Side-chain swaps in an antibody Fv against the ribonuclease VapC

The surface this antibody covered on VapC, a bacterial ribonuclease, consisted of an exposed loop and the end of a neighbouring helix, with both acidic and basic side chains on display. Nothing was measured in a lab: every structure and outcome came from computer prediction.

Target sequence: MKHLLDTHVAVWWLTDDRRLTRAHARVLERAERSGTPVGLSAISLWEIAKLVERRRIELDQTIDESLAELEAHPGFAVLPLSARIAVESTRLGARFPSDPVDQIIAATARCHALTLLTVDERIIESGAVAVG

Starting Fv: VH: EVQLQESGPSLVKPSQTLSLTCSVTGDSVSSNGWSWIRKFPGNKLEYMGYIKDDGSTSYHPSLKSRISITRDTSKNQYYLQLNSVTTEDTATYYCASFYKMVWGAGTTVTVSS VL: DIVLTQSPATLSVTPGDSVSLSCRASQSVGTFLHWYQQKSHESPRLLIKYASQLNSGIPSRFSGSGSGTDFTLSINSVETEDFGMYFCQQSRDSPLTFGGGTKLEIK

HC and LC mark the antibody's heavy and light chains, each numbered sequentially, and residues without either label belong to the target. Each candidate was built on and compared with the working design, the best one up to that point.

1. HC F98D, LC F32N and LC S94I together ranked far worse than the start. HC Phe98 in CDR-H3 had rested against Ala94 and Arg95, LC Phe32 in CDR-L1 had covered Leu92, Gly93 and Ala128, and LC Ser94 had only grazed Ala94. The candidate could not be placed reliably on the target. Trading two aromatic rings for small polar groups plausibly cost too much packing, though no single swap could be blamed.

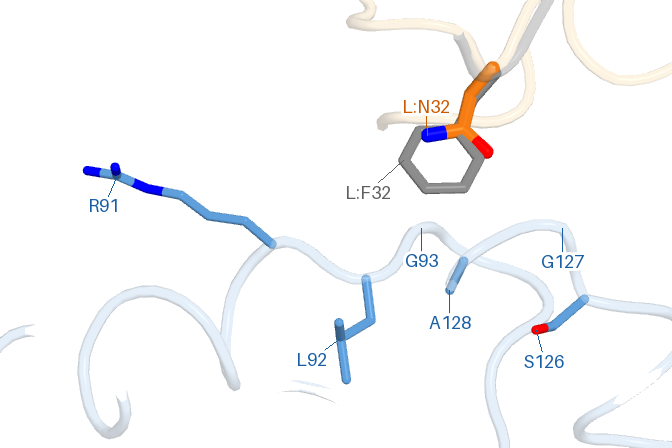
LC F32N, laid onto the earlier pose near target Leu92, Gly93 and Ala128, with the old side chain gray, the new one orange and target residues blue. In every panel, a dashed line is a polar contact in that particular model; a bond that most other predictions lack is treated as absent in the text.

2. HC D53E scored above the start and became the working design. HC Asp53 in CDR-H2 already had a salt bridge to Arg122. Glutamate kept it, lay against that arginine and added a hydrogen bond to the backbone of Ser98. The extra methylene probably let one carboxylate reach both partners. Elsewhere, HC Tyr99 gained contact with Pro97, and LC Gln89 replaced LC Ser91 as a hydrogen-bond partner of Arg95.

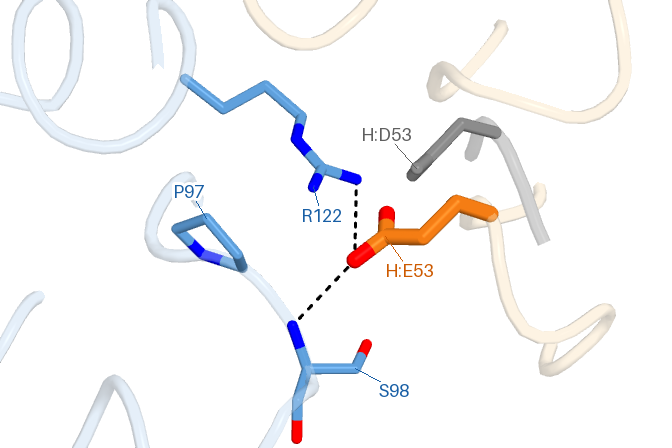
HC D53E with target Pro97, Ser98 and Arg122.

3. Combining HC S31D, LC H34L and LC L96G gave a candidate that ranked worse. HC position 31 stayed at the fringe of Arg122. LC His34 in CDR-L1 had hydrogen-bonded to Arg95, whereas leucine could only lean on it, and glycine at LC 96 gave up a light touch on Ala94 and Arg95. HC Phe98 and HC Met101 also lost contacts with Arg95. A looser pocket around that arginine was a likely cause, despite new contacts from HC Tyr99 and HC Lys100.

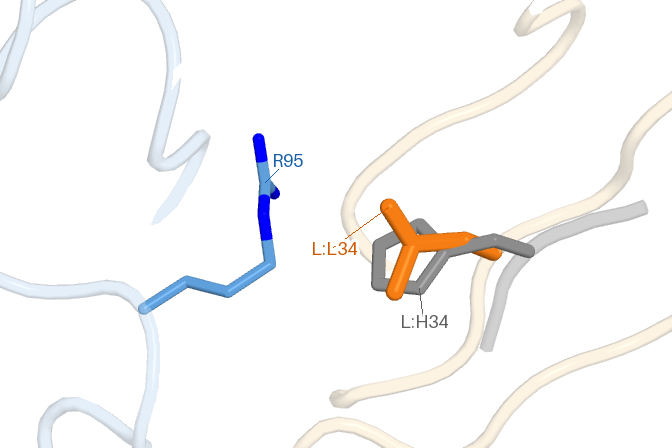
LC H34L with target Arg95.

4. On its own, HC F98D scored below the working design. Aspartate kept the backbone hydrogen bond to Arg95 and still lay against it, but formed no salt bridge. The contact with Ala94 disappeared, as did that between HC Tyr99 and Pro97. The swap may have put a charge in a sheltered spot without pairing it, which is costly even with an arginine nearby.

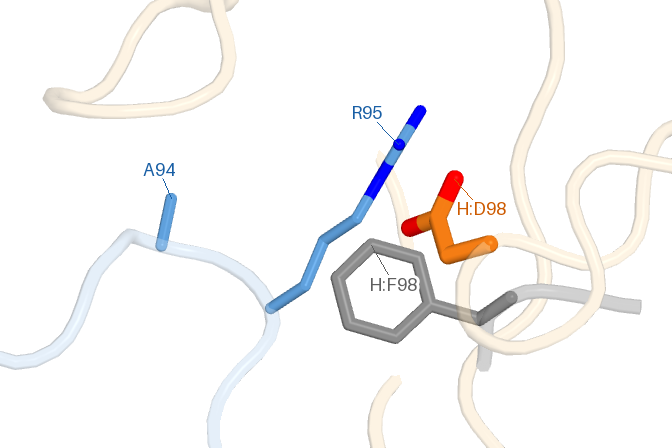
HC F98D with target Ala94 and Arg95.

5. LC Y50H ranked better and was carried forward. At this CDR-L2 position, tyrosine had hydrogen-bonded to the backbones of Glu125 and Ser126 while lying across both residues and Gly127. Histidine kept the hydrogen bonds and shed only the packing on Glu125, while HC Tyr99 picked up Phe96. The smaller polar ring may have suited the helix end better and let the Fv settle closer to the loop.

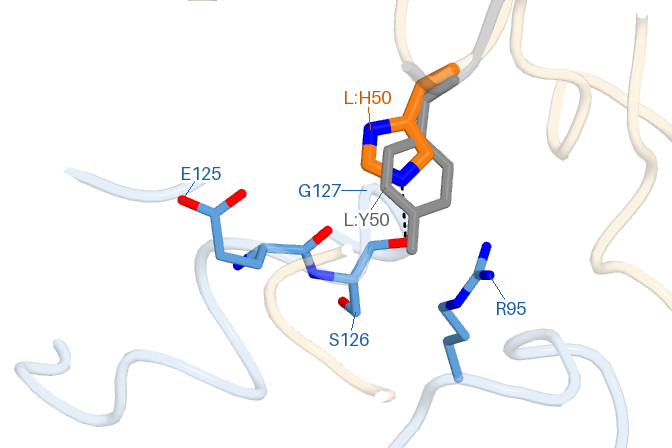
LC Y50H with target Arg95, Glu125, Ser126 and Gly127.

6. Three CDR-L3 swaps, LC S91P, D93F and S94A, scored far below the working design. LC Ser91 had made a backbone-to-backbone hydrogen bond with Ala94, which vanished with proline, a residue that has no amide hydrogen and restricts loop shape. LC positions 93 and 94 had little contact before or after. LC Phe32 also came away from Leu92 and Gly93. Proline was the leading suspect, but it was not tested alone.

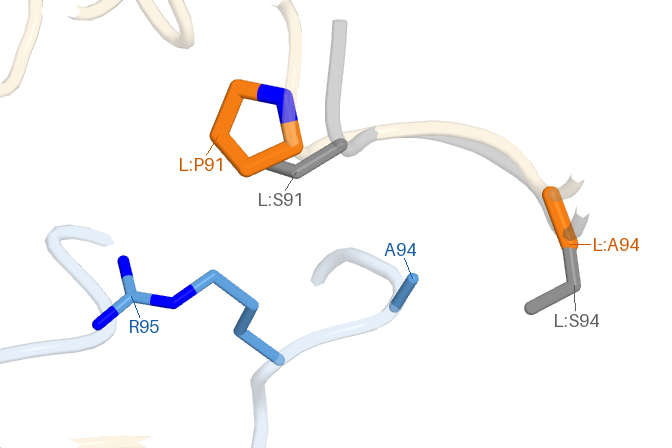
LC S91P and LC S94A with target Ala94 and Arg95.

7. With HC K52Q, HC Y99F and LC F32L, the candidate ranked far worse. HC Lys52 in CDR-H2 had donated hydrogen bonds to the backbones of Ala94 and Phe96, and the shorter, neutral glutamine made neither. Leucine at LC 32 merely brushed the patch that phenylalanine had covered. HC Phe99 retained the tyrosine's packing on Arg95, Phe96, Pro97 and Arg122, so the other two swaps seemed the likelier causes.

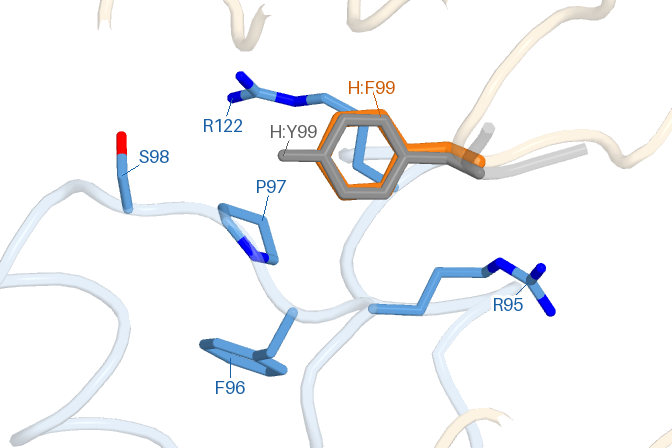
HC Y99F with target Arg95, Phe96, Pro97 and Arg122.

8. HC Y50M, HC M101E and LC H34D also landed far below the working design. LC Asp34 did form a salt bridge with Arg95 in place of histidine's hydrogen bond. However, HC Glu101 hardly reached the arginine that methionine had lain against, and HC Met50 lost the tyrosine's faint contact with Ala94. The hydrogen bonds from HC Lys52 and HC Phe98 to the target loop disappeared too. Crowding acids around Arg95 may have shifted the Fv at a cost the salt bridge could not repay.

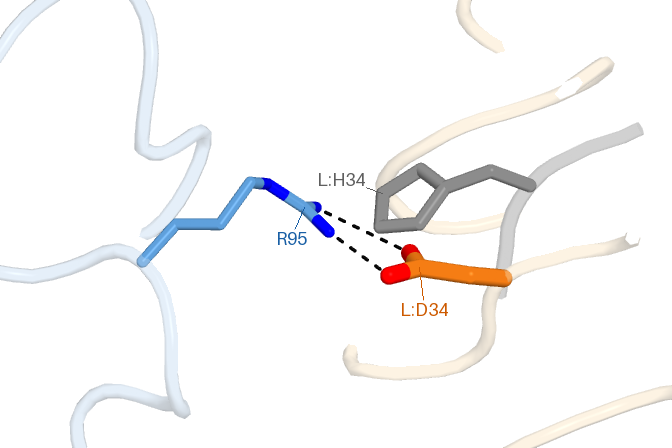
LC H34D with target Arg95.

9. LC R92K ranked about level, so the working design stayed as it was. Both arginine and lysine at this CDR-L3 position hydrogen-bonded to Ala94 backbone to backbone. Since that bond did not use the side chain, exchanging one long basic residue for another presumably mattered little.

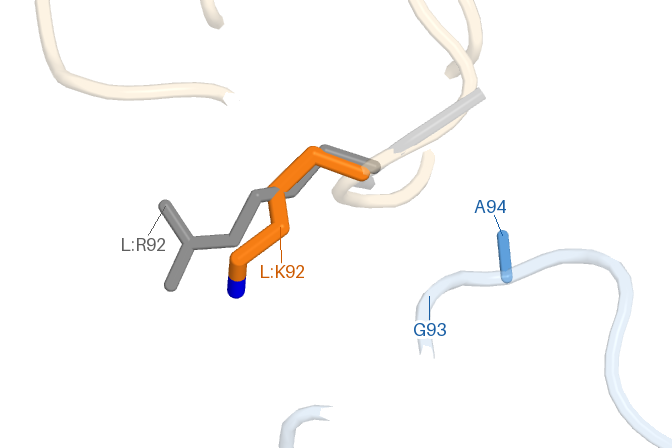
LC R92K with target Gly93 and Ala94.

10. The set HC E53F, LC H50S and LC D93W ranked far worse, and no dependable arrangement of the complex emerged. Phenylalanine could not reproduce the bonds from HC Glu53 to Arg122 and Ser98, and serine was probably too short to replace LC His50 at the helix end. Tryptophan added bulk where LC Asp93 had scarcely met Ala94. The share of each swap remained unknown.

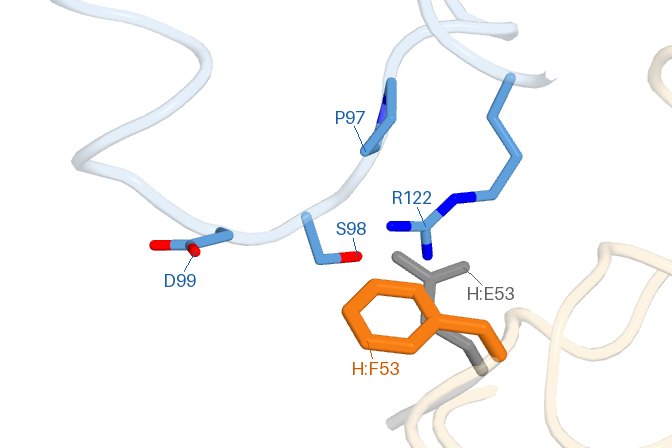
HC E53F, laid onto the earlier pose, with target Pro97, Ser98, Asp99 and Arg122.

11. HC F98Y scored below the working design. Tyrosine preserved all of phenylalanine's contacts and added a hydrogen bond to the backbone of Ala94, while HC Lys100 gained a salt bridge with Glu121. Those contacts did not explain the drop. One possibility, consistent with the aspartate result, was that this site disfavored polar groups.

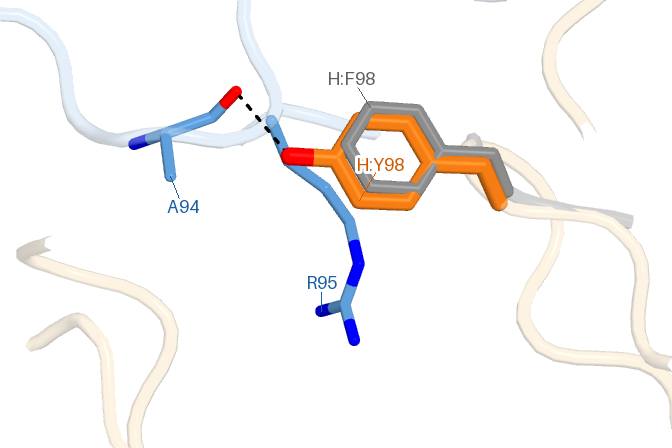
HC F98Y with target Ala94 and Arg95.

12. HC F98L, HC K100H and LC R92K together ranked better, giving a new working design. HC Leu98 no longer touched Ala94 but kept the packing and backbone hydrogen bond with Arg95, without adding polarity. HC Lys100 had lacked a steady partner, whereas histidine settled against Glu121 and Glu125. HC Glu53 also gained a further hydrogen bond to Ser98. LC Lys92 kept its backbone bond and had been neutral alone, so the gain probably came from one or both CDR-H3 swaps.

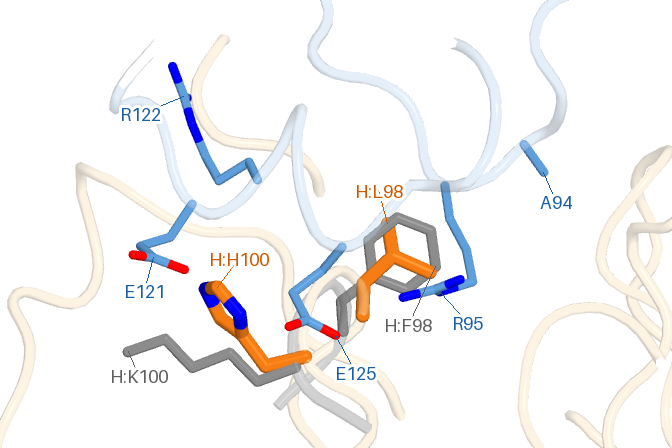
HC F98L and HC K100H with target Ala94, Arg95, Glu121, Arg122 and Glu125.

13. LC S94A made no appreciable difference to the ranking and was not kept. Serine and alanine both just skimmed Ala94, suggesting that the hydroxyl contributed little and that this swap had not driven the drop in candidate 6. HC His100 lost its contact with Glu125 at no evident cost.

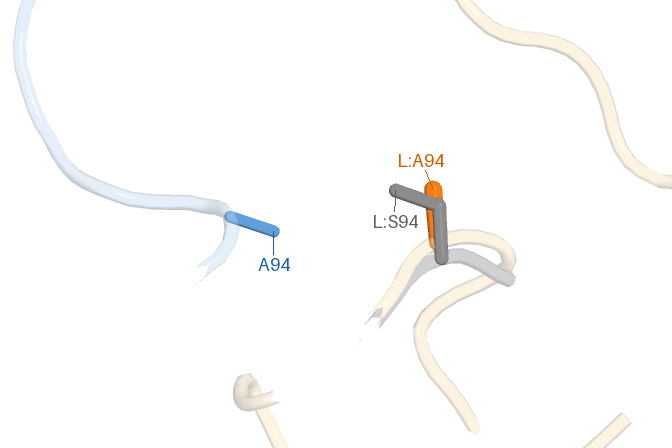
LC S94A with target Ala94.

14. HC L98Q, HC H100K and LC H50Y fell far below the working design, leaving the placement of the Fv uncertain. Glutamine put a polar group where leucine had lain against Arg95. The other swaps removed the histidines that had met Glu121 and Glu125 (HC 100) and Glu125 through Gly127 (LC 50). Both restored residues had been tolerated in the start, which cast suspicion on glutamine or on the combination.

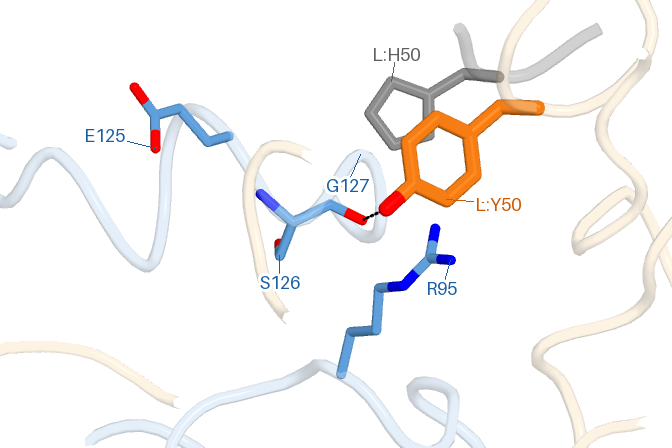
LC H50Y with target Arg95, Glu125, Ser126 and Gly127.

The best design overall was candidate 12, carrying HC D53E, F98L and K100H with LC Y50H and R92K. It ranked far better than the start, and its interface was predicted with confidence.

Final Fv: VH: EVQLQESGPSLVKPSQTLSLTCSVTGDSVSSNGWSWIRKFPGNKLEYMGYIKEDGSTSYHPSLKSRISITRDTSKNQYYLQLNSVTTEDTATYYCASLYHMVWGAGTTVTVSS VL: DIVLTQSPATLSVTPGDSVSLSCRASQSVGTFLHWYQQKSHESPRLLIKHASQLNSGIPSRFSGSGSGTDFTLSINSVETEDFGMYFCQQSKDSPLTFGGGTKLEIK

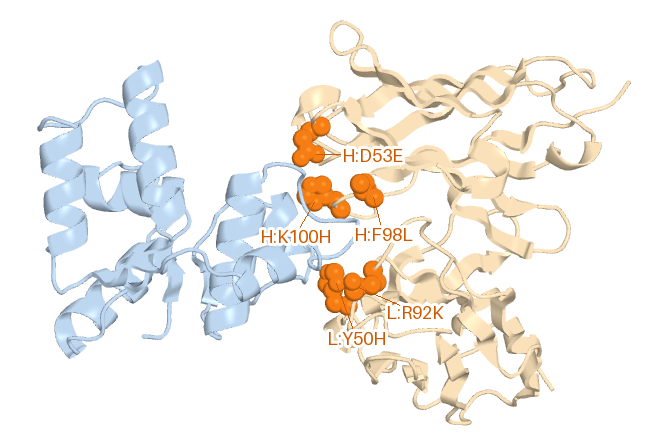
The final complex, with the target pale blue, the antibody pale orange and side chains that differ from the start as orange spheres.

The predictions favored a binder that gripped the backbone of the target loop and enclosed Arg95. HC Lys52 supplied a long hydrogen-bond donor for Ala94 and Phe96, while the backbone of LC 91 and 92 paired with Ala94. Around Arg95, the preferred side chains were a nonpolar one at HC 98, an aromatic at HC 99 and methionine at HC 101. LC Phe32 laid a broad ring over Leu92, Gly93 and Ala128.

Toward the helix, the predictions favored an acid at HC 53 long enough to reach both Arg122 and Ser98, and histidine at LC 50 against Glu125 through Gly127. HC His100 beside Glu121 and Glu125 was supported only in combination, and framework LC Lys49 paired with Glu125 but was never varied. LC 92 and 94 tolerated conservative swaps.

The clearest thing to avoid was a polar or charged side chain at HC 98. On the weaker evidence of combined swaps, the predictions also disfavored extra acids around Arg95, proline at LC 91, smaller side chains at LC 32 and the loss of HC Lys52.